Side-chain replacements in an antibody Fv modelled against a YpoC-like protein

The Fv covered a largely helical surface on a YpoC-like domain-containing protein from Robertmurraya, where aromatic and other nonpolar side chains lay among charged and polar ones. All structures and outcomes described here were computed, and none rested on a binding measurement.

Target: MNEFVRTVPKELKHSFFFPEDKITISPPMQGSDFQIPFMYEAAHFLGEEGLRPWDDPQHSIASLLQEWLNVKAVLQAEFAMRNTKAALNSMRKGSGLFVEFLHWTNNQPSILNPEIAYGDLHIKPVNIEERLQFIIERPNLFHSYMQLCELFVEQEKGYKKMIAMKNMKK

Starting Fv: VH: EVKLLESGPGLVAPSESLSITCTISGFTYTGGIVSWIRQPPGKGLEWLGVIPYGKITFFNSLFKSRLSITRDNSKSQVFLEMDSLQTDDTAMYYCAKPGYSGIIKYWGQGTSVTVSS VL: EIVMTQSPKFMSTSIGDRVNITCKATQNSEDDLTWYQQKPGQSPQALIFLIDKRLTGVPARFTGSGSGTDFTLTINNVKSEDLADYFCLQYYFAEGTFGSGTKLEIK

Residues are numbered sequentially along each chain, not by an antibody scheme. Binder residues are marked VH or VL, and unmarked residues belong to the target. Initially, CDR-H2 and CDR-L3 met around Phe142, CDR-H1 lay near Glu150, and CDR-H3 and CDR-L1 reached His143. Each design was made from, and compared with, the best one so far, termed the parent.

1. Under VH Y100H/VL F93D, predicted affinity went down. In CDR-H3, VH His100 gave up the tyrosine's packing on Val126 but hydrogen-bonded to Asn127 and Gln147. In CDR-L3, VL Asp93 formed a salt bridge with Arg82 and lost Thr84. The new polar bonds apparently did not repay the lost aromatic surface.

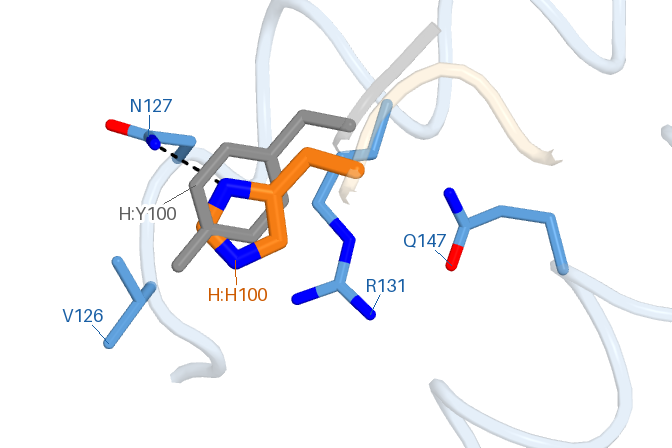
VH Y100H near Val126, Asn127, Arg131 and Gln147, with the old side chain gray, the new one orange and target residues blue. Throughout, dashed lines are the polar contacts of just the one model drawn; the discussion ignores those that don't recur across predictions.

2. VH T30S/VL Y91F was a probable large improvement and became the parent. In CDR-H1, VH Thr30 had grazed Lys157, and the serine grazed Glu150. In CDR-L3, VL Phe91 packed on Phe142 and His143 as the tyrosine had. Shedding a hydroxyl may have suited this aromatic patch, but the contacts changed too little to explain the gain or assign it to either replacement.

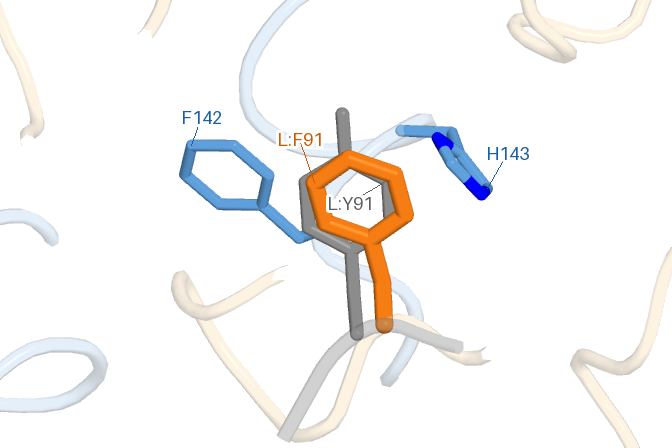
VL Y91F beside Phe142 and His143.

3. Once VH F58Y/VL F93N was made, the Fv was expected to grip more loosely than the parent. In CDR-H2, VH Tyr58 kept Phe142 and hydrogen-bonded to Tyr145 but no longer packed on Gln76 or Met146. VL Asn93 exchanged packing on Phe79 and Arg82 through Thr84 for a hydrogen bond to the Arg82 backbone. The salt bridge from VL Glu95 to Arg82 also disappeared.

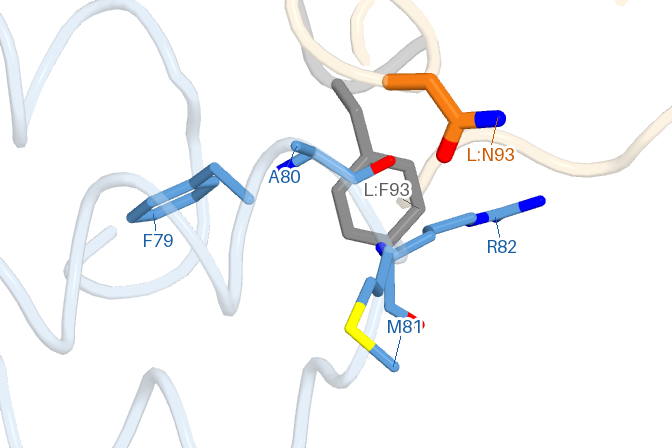
VL F93N near Phe79 and Arg82, with the old binder laid onto the new pose.

4. The change VH I56F/VL F91P made the modelled hold far looser. In CDR-H2, VH Phe56 kept the isoleucine's contact with Gln76 but not Lys72. VL Pro91 left Phe142 and only brushed His143, which also lost its contacts with VH Ile103 and VL Asp32. Disruption around His143 was a plausible cause, although neither replacement was tested alone.

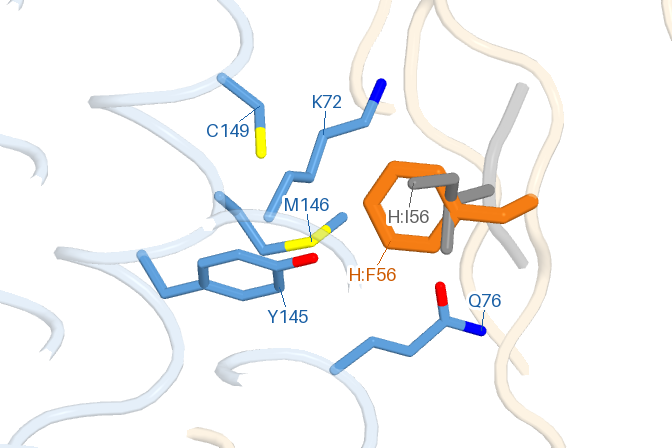
VH I56F near Lys72, Gln76 and Tyr145.

5. With VH I56A/VL D31L, the predicted outcome for binding was a decline. VH Ala56 still packed on Gln76 but fell short of Lys72. In CDR-L1, VL Asp31 had lightly touched Arg138, whereas the leucine found no steady partner. VL Lys53 also came close to Arg138, so a less favorable charge balance may have contributed.

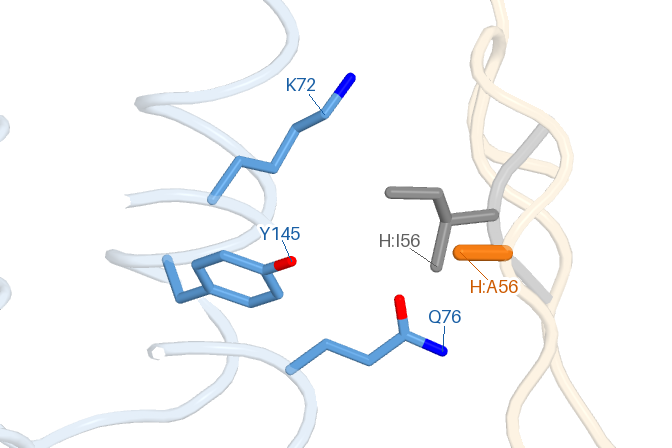
VH I56A near Lys72, Gln76 and Tyr145.

6. The Fv bearing VH I56G was computed to engage the target more tightly and became the parent. Isoleucine packing on Lys72 and Gln76 gave way to hydrogen bonds from the backbones of VH Gly56 and VH Thr57 to Gln76, while VH Phe58 gained Phe79. Removing the side chain probably let this stretch of CDR-H2 settle against the helix.

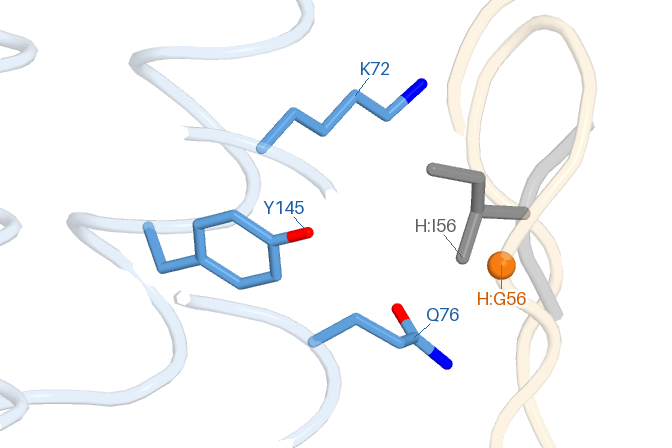
VH I56G near Lys72, Gln76 and Tyr145.

7. Under VH G31A, predicted affinity held steady, and the parent was kept. This CDR-H1 glycine had no steady contact, whereas the alanine packed on Glu150, and VH Ser30 now packed on Lys157. A methyl group against a charged side chain seemingly offered little.

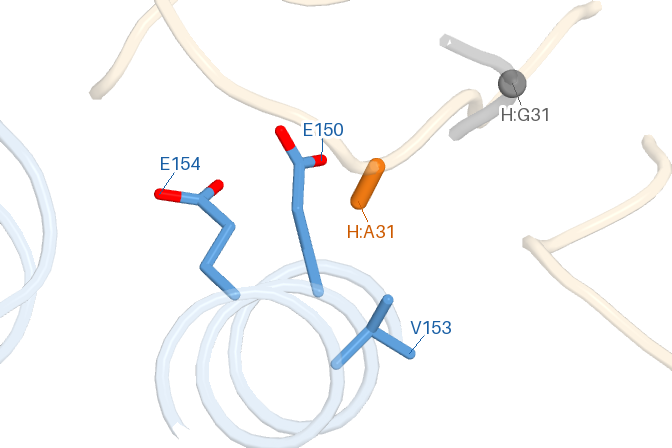
VH G31A near Glu150, Val153 and Glu154, with the old binder laid onto the new pose.

8. VL A94P was probably a wash and was not retained. Both small nonpolar residues packed on Phe142 from CDR-L3. The VH backbone gained hydrogen bonds to Glu150 and Glu154 while losing those to Gln76, shifts that may have cancelled.

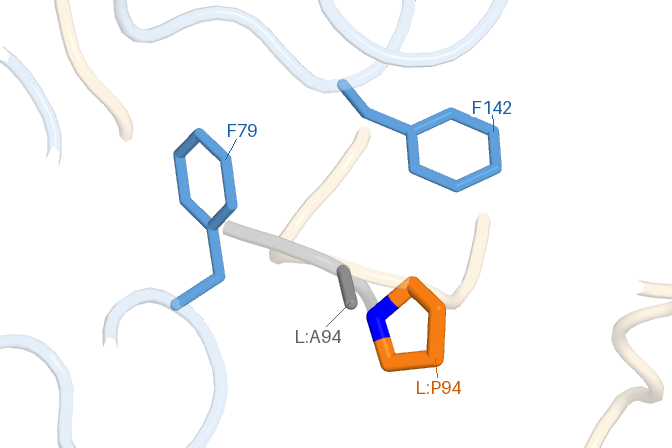
VL A94P beside Phe79 and Phe142.

9. Once VH F58L was made, the modelled grip was far looser than the parent's. The phenylalanine had spanned Gln76, Phe79, Ala80, Phe142 and Tyr145, whereas leucine reached only Gln76 and Phe142. VH Pro52 also left Met146. Hydrophobicity alone appeared insufficient at a site suited to a broad, flat ring.

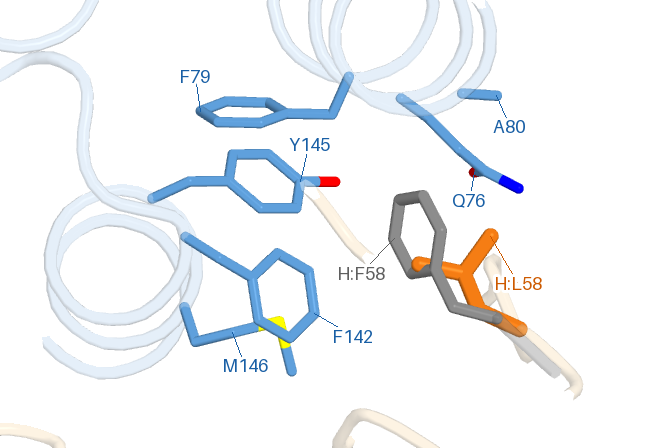
VH F58L among Gln76, Phe79, Ala80, Phe142, Tyr145 and Met146.

10. The change VH K97A/VL F91Y loosened the predicted hold. VH position 97, in CDR-H3, made no steady target contact as lysine or alanine, and the restored VL tyrosine still packed on Phe142 and His143. The result was consistent with a preference for phenylalanine at VL position 91, but an indirect effect of removing the lysine could not be excluded.

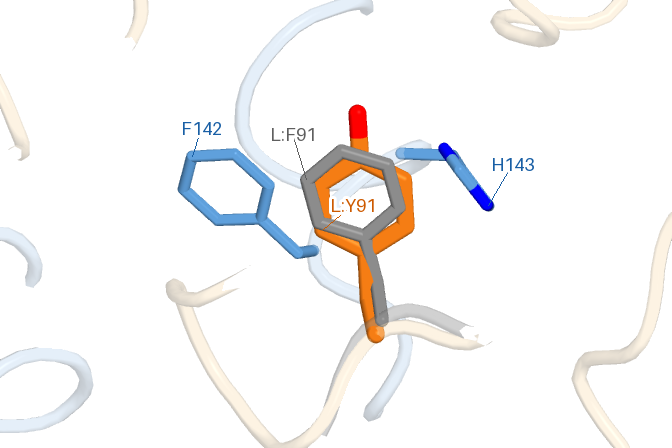
VL F91Y beside Phe142 and His143.

11. With VH F58S, the expected outcome for binding was a decline. Serine gave up the ring's extensive packing and only grazed Phe142, and VH Thr57 lost its backbone bond to Gln76. This again pointed to a need for the ring, although the contacts did not explain why serine cost less than leucine.

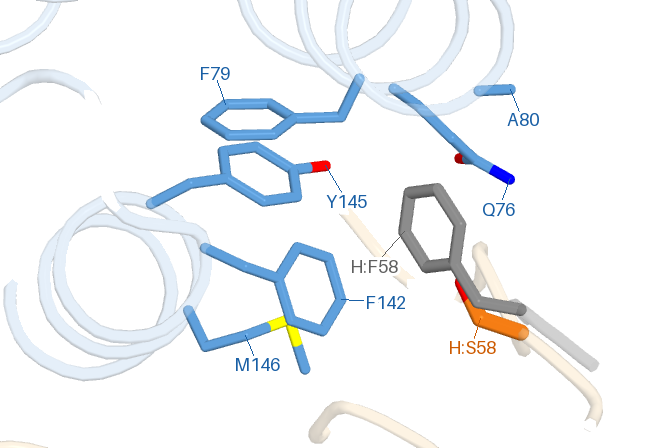
VH F58S among Gln76, Phe79, Ala80, Phe142, Tyr145 and Met146.

12. The Fv bearing VH G54D was predicted to engage the target more tightly and became the parent. This CDR-H2 glycine had lacked a steady partner, whereas aspartate packed on Lys72 and formed a salt bridge with it. Charge pairing was the likeliest source of the gain, though VH Phe58 also picked up Met146 and the CDR-H3 contacts shifted.

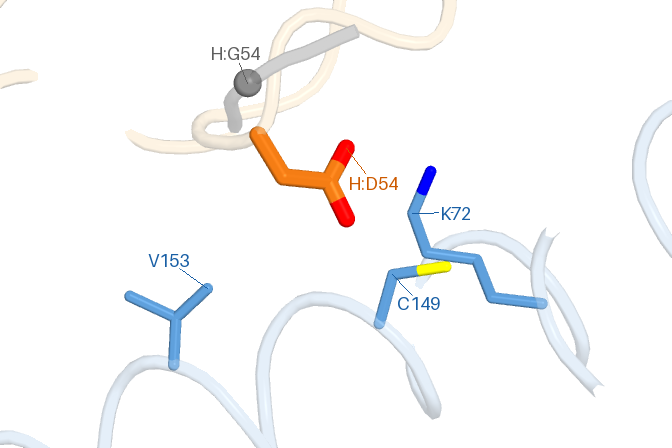
VH G54D near Lys72, Cys149 and Val153.

13. Under VH S101P, computed affinity stayed level, and the parent stood. Proline packed on Phe134 from CDR-H3, as serine had. VH Gly102 regained a backbone bond to His143 while VH Tyr100 left Gln147, suggesting an even exchange.

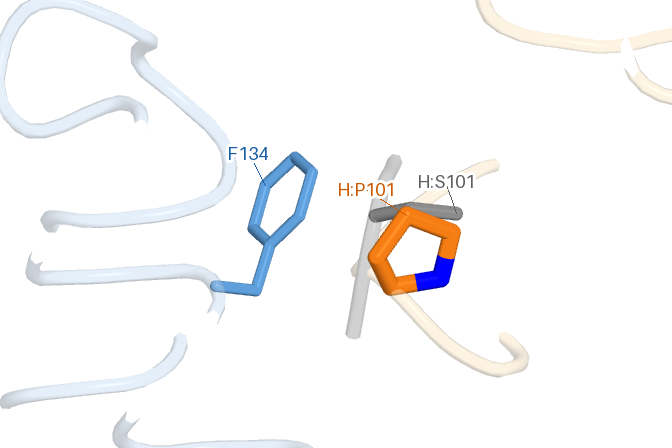
VH S101P beside Phe134.

14. VH Y29R was a probable draw and was not carried forward. The CDR-H1 tyrosine had packed on Glu154, whereas arginine only brushed Lys157 and formed no salt bridge with the glutamate. The tyrosine's packing therefore seemed dispensable.

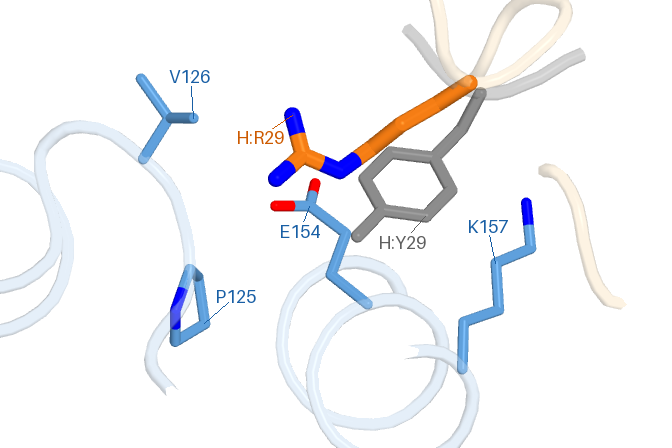
VH Y29R near Val126, Glu154 and Lys157.

15. Once VH S101D was made, the Fv was expected to grip about as tightly as the parent, which was kept. Aspartate also packed on Phe134, while VL Glu30 lost its backbone bond to Arg138. Serine, proline and aspartate thus performed alike, implying little selectivity at this position.

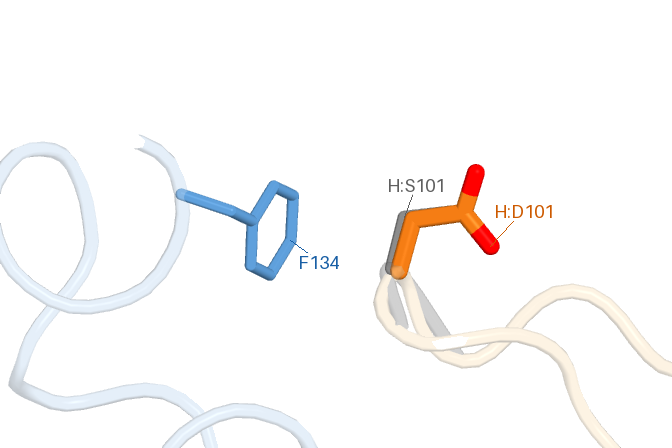
VH S101D beside Phe134.

16. The change VH D54W/VL Y92Q made the predicted hold far looser. VH Trp54 traded the Lys72 salt bridge for packing on Val153, and neighboring VH Tyr53 lost its backbone bond to Glu150 and its packing on Lys157. In CDR-L3, VL Gln92 scarcely reached Arg82, against which the tyrosine had packed. Losses on either chain could have been responsible.

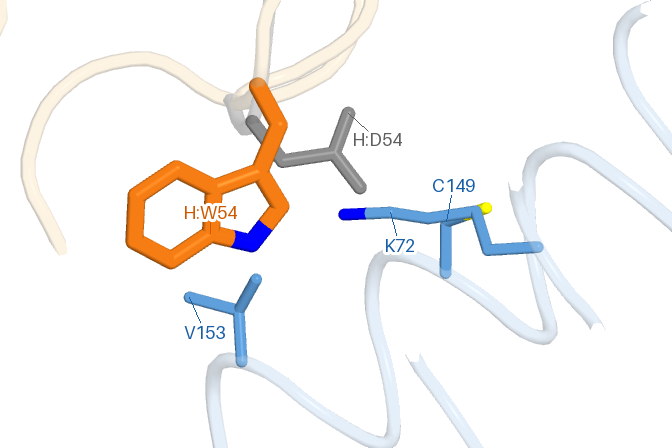
VH D54W near Lys72, Cys149 and Val153.

17. With VH S30E, the modelled outcome for binding was no appreciable change, and the parent was retained. Serine had only grazed Lys157, and glutamate made no steady contact, so its charge apparently went unused.

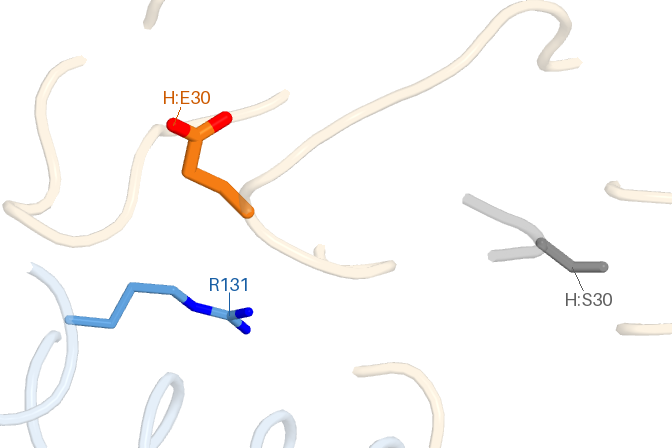
VH S30E with Arg131, the old binder being laid onto the new pose.

Design 12 was the best overall. It carried VH T30S/G54D/I56G and VL Y91F and was predicted to bind far better than the starting Fv.

Final Fv: VH: EVKLLESGPGLVAPSESLSITCTISGFTYSGGIVSWIRQPPGKGLEWLGVIPYDKGTFFNSLFKSRLSITRDNSKSQVFLEMDSLQTDDTAMYYCAKPGYSGIIKYWGQGTSVTVSS VL: EIVMTQSPKFMSTSIGDRVNITCKATQNSEDDLTWYQQKPGQSPQALIFLIDKRLTGVPARFTGSGSGTDFTLTINNVKSEDLADYFCLQFYFAEGTFGSGTKLEIK

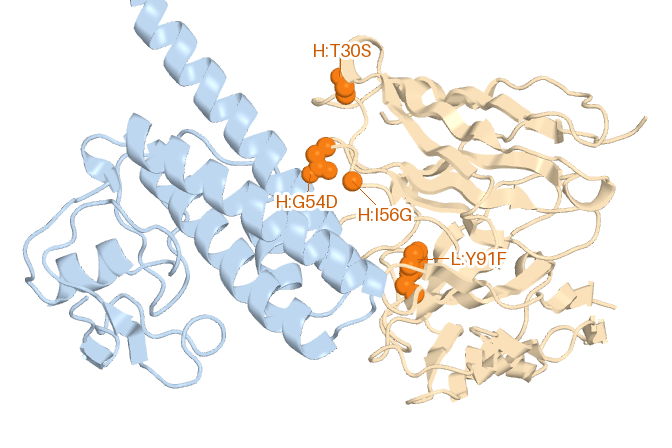
The final complex, with the target pale blue, the binder pale orange and side chains that differ from the start as orange spheres.

The predictions favored an aromatic core around Phe142. The clearest requirement was phenylalanine at VH position 58, spanning Phe79, Ala80, Phe142, Tyr145 and Met146. Beside it, they favored glycine at VH position 56, with the backbone close to Gln76, and aspartate at VH position 54, opposite Lys72. Evidence from paired replacements, and therefore less certain, supported VL Phe91 against Phe142 and His143, VL Tyr92 and VL Phe93 against Arg82, and VH Tyr100 along Arg131. VH positions 29, 30, 31 and 101 and VL position 94 tolerated the alternatives tried singly, without predicted benefit. The changes to avoid were shrinking the ring at VH position 58 and, more tentatively, placing proline at VL position 91, placing a bulky residue at VH position 54, or trading aromatic packing for polar contacts.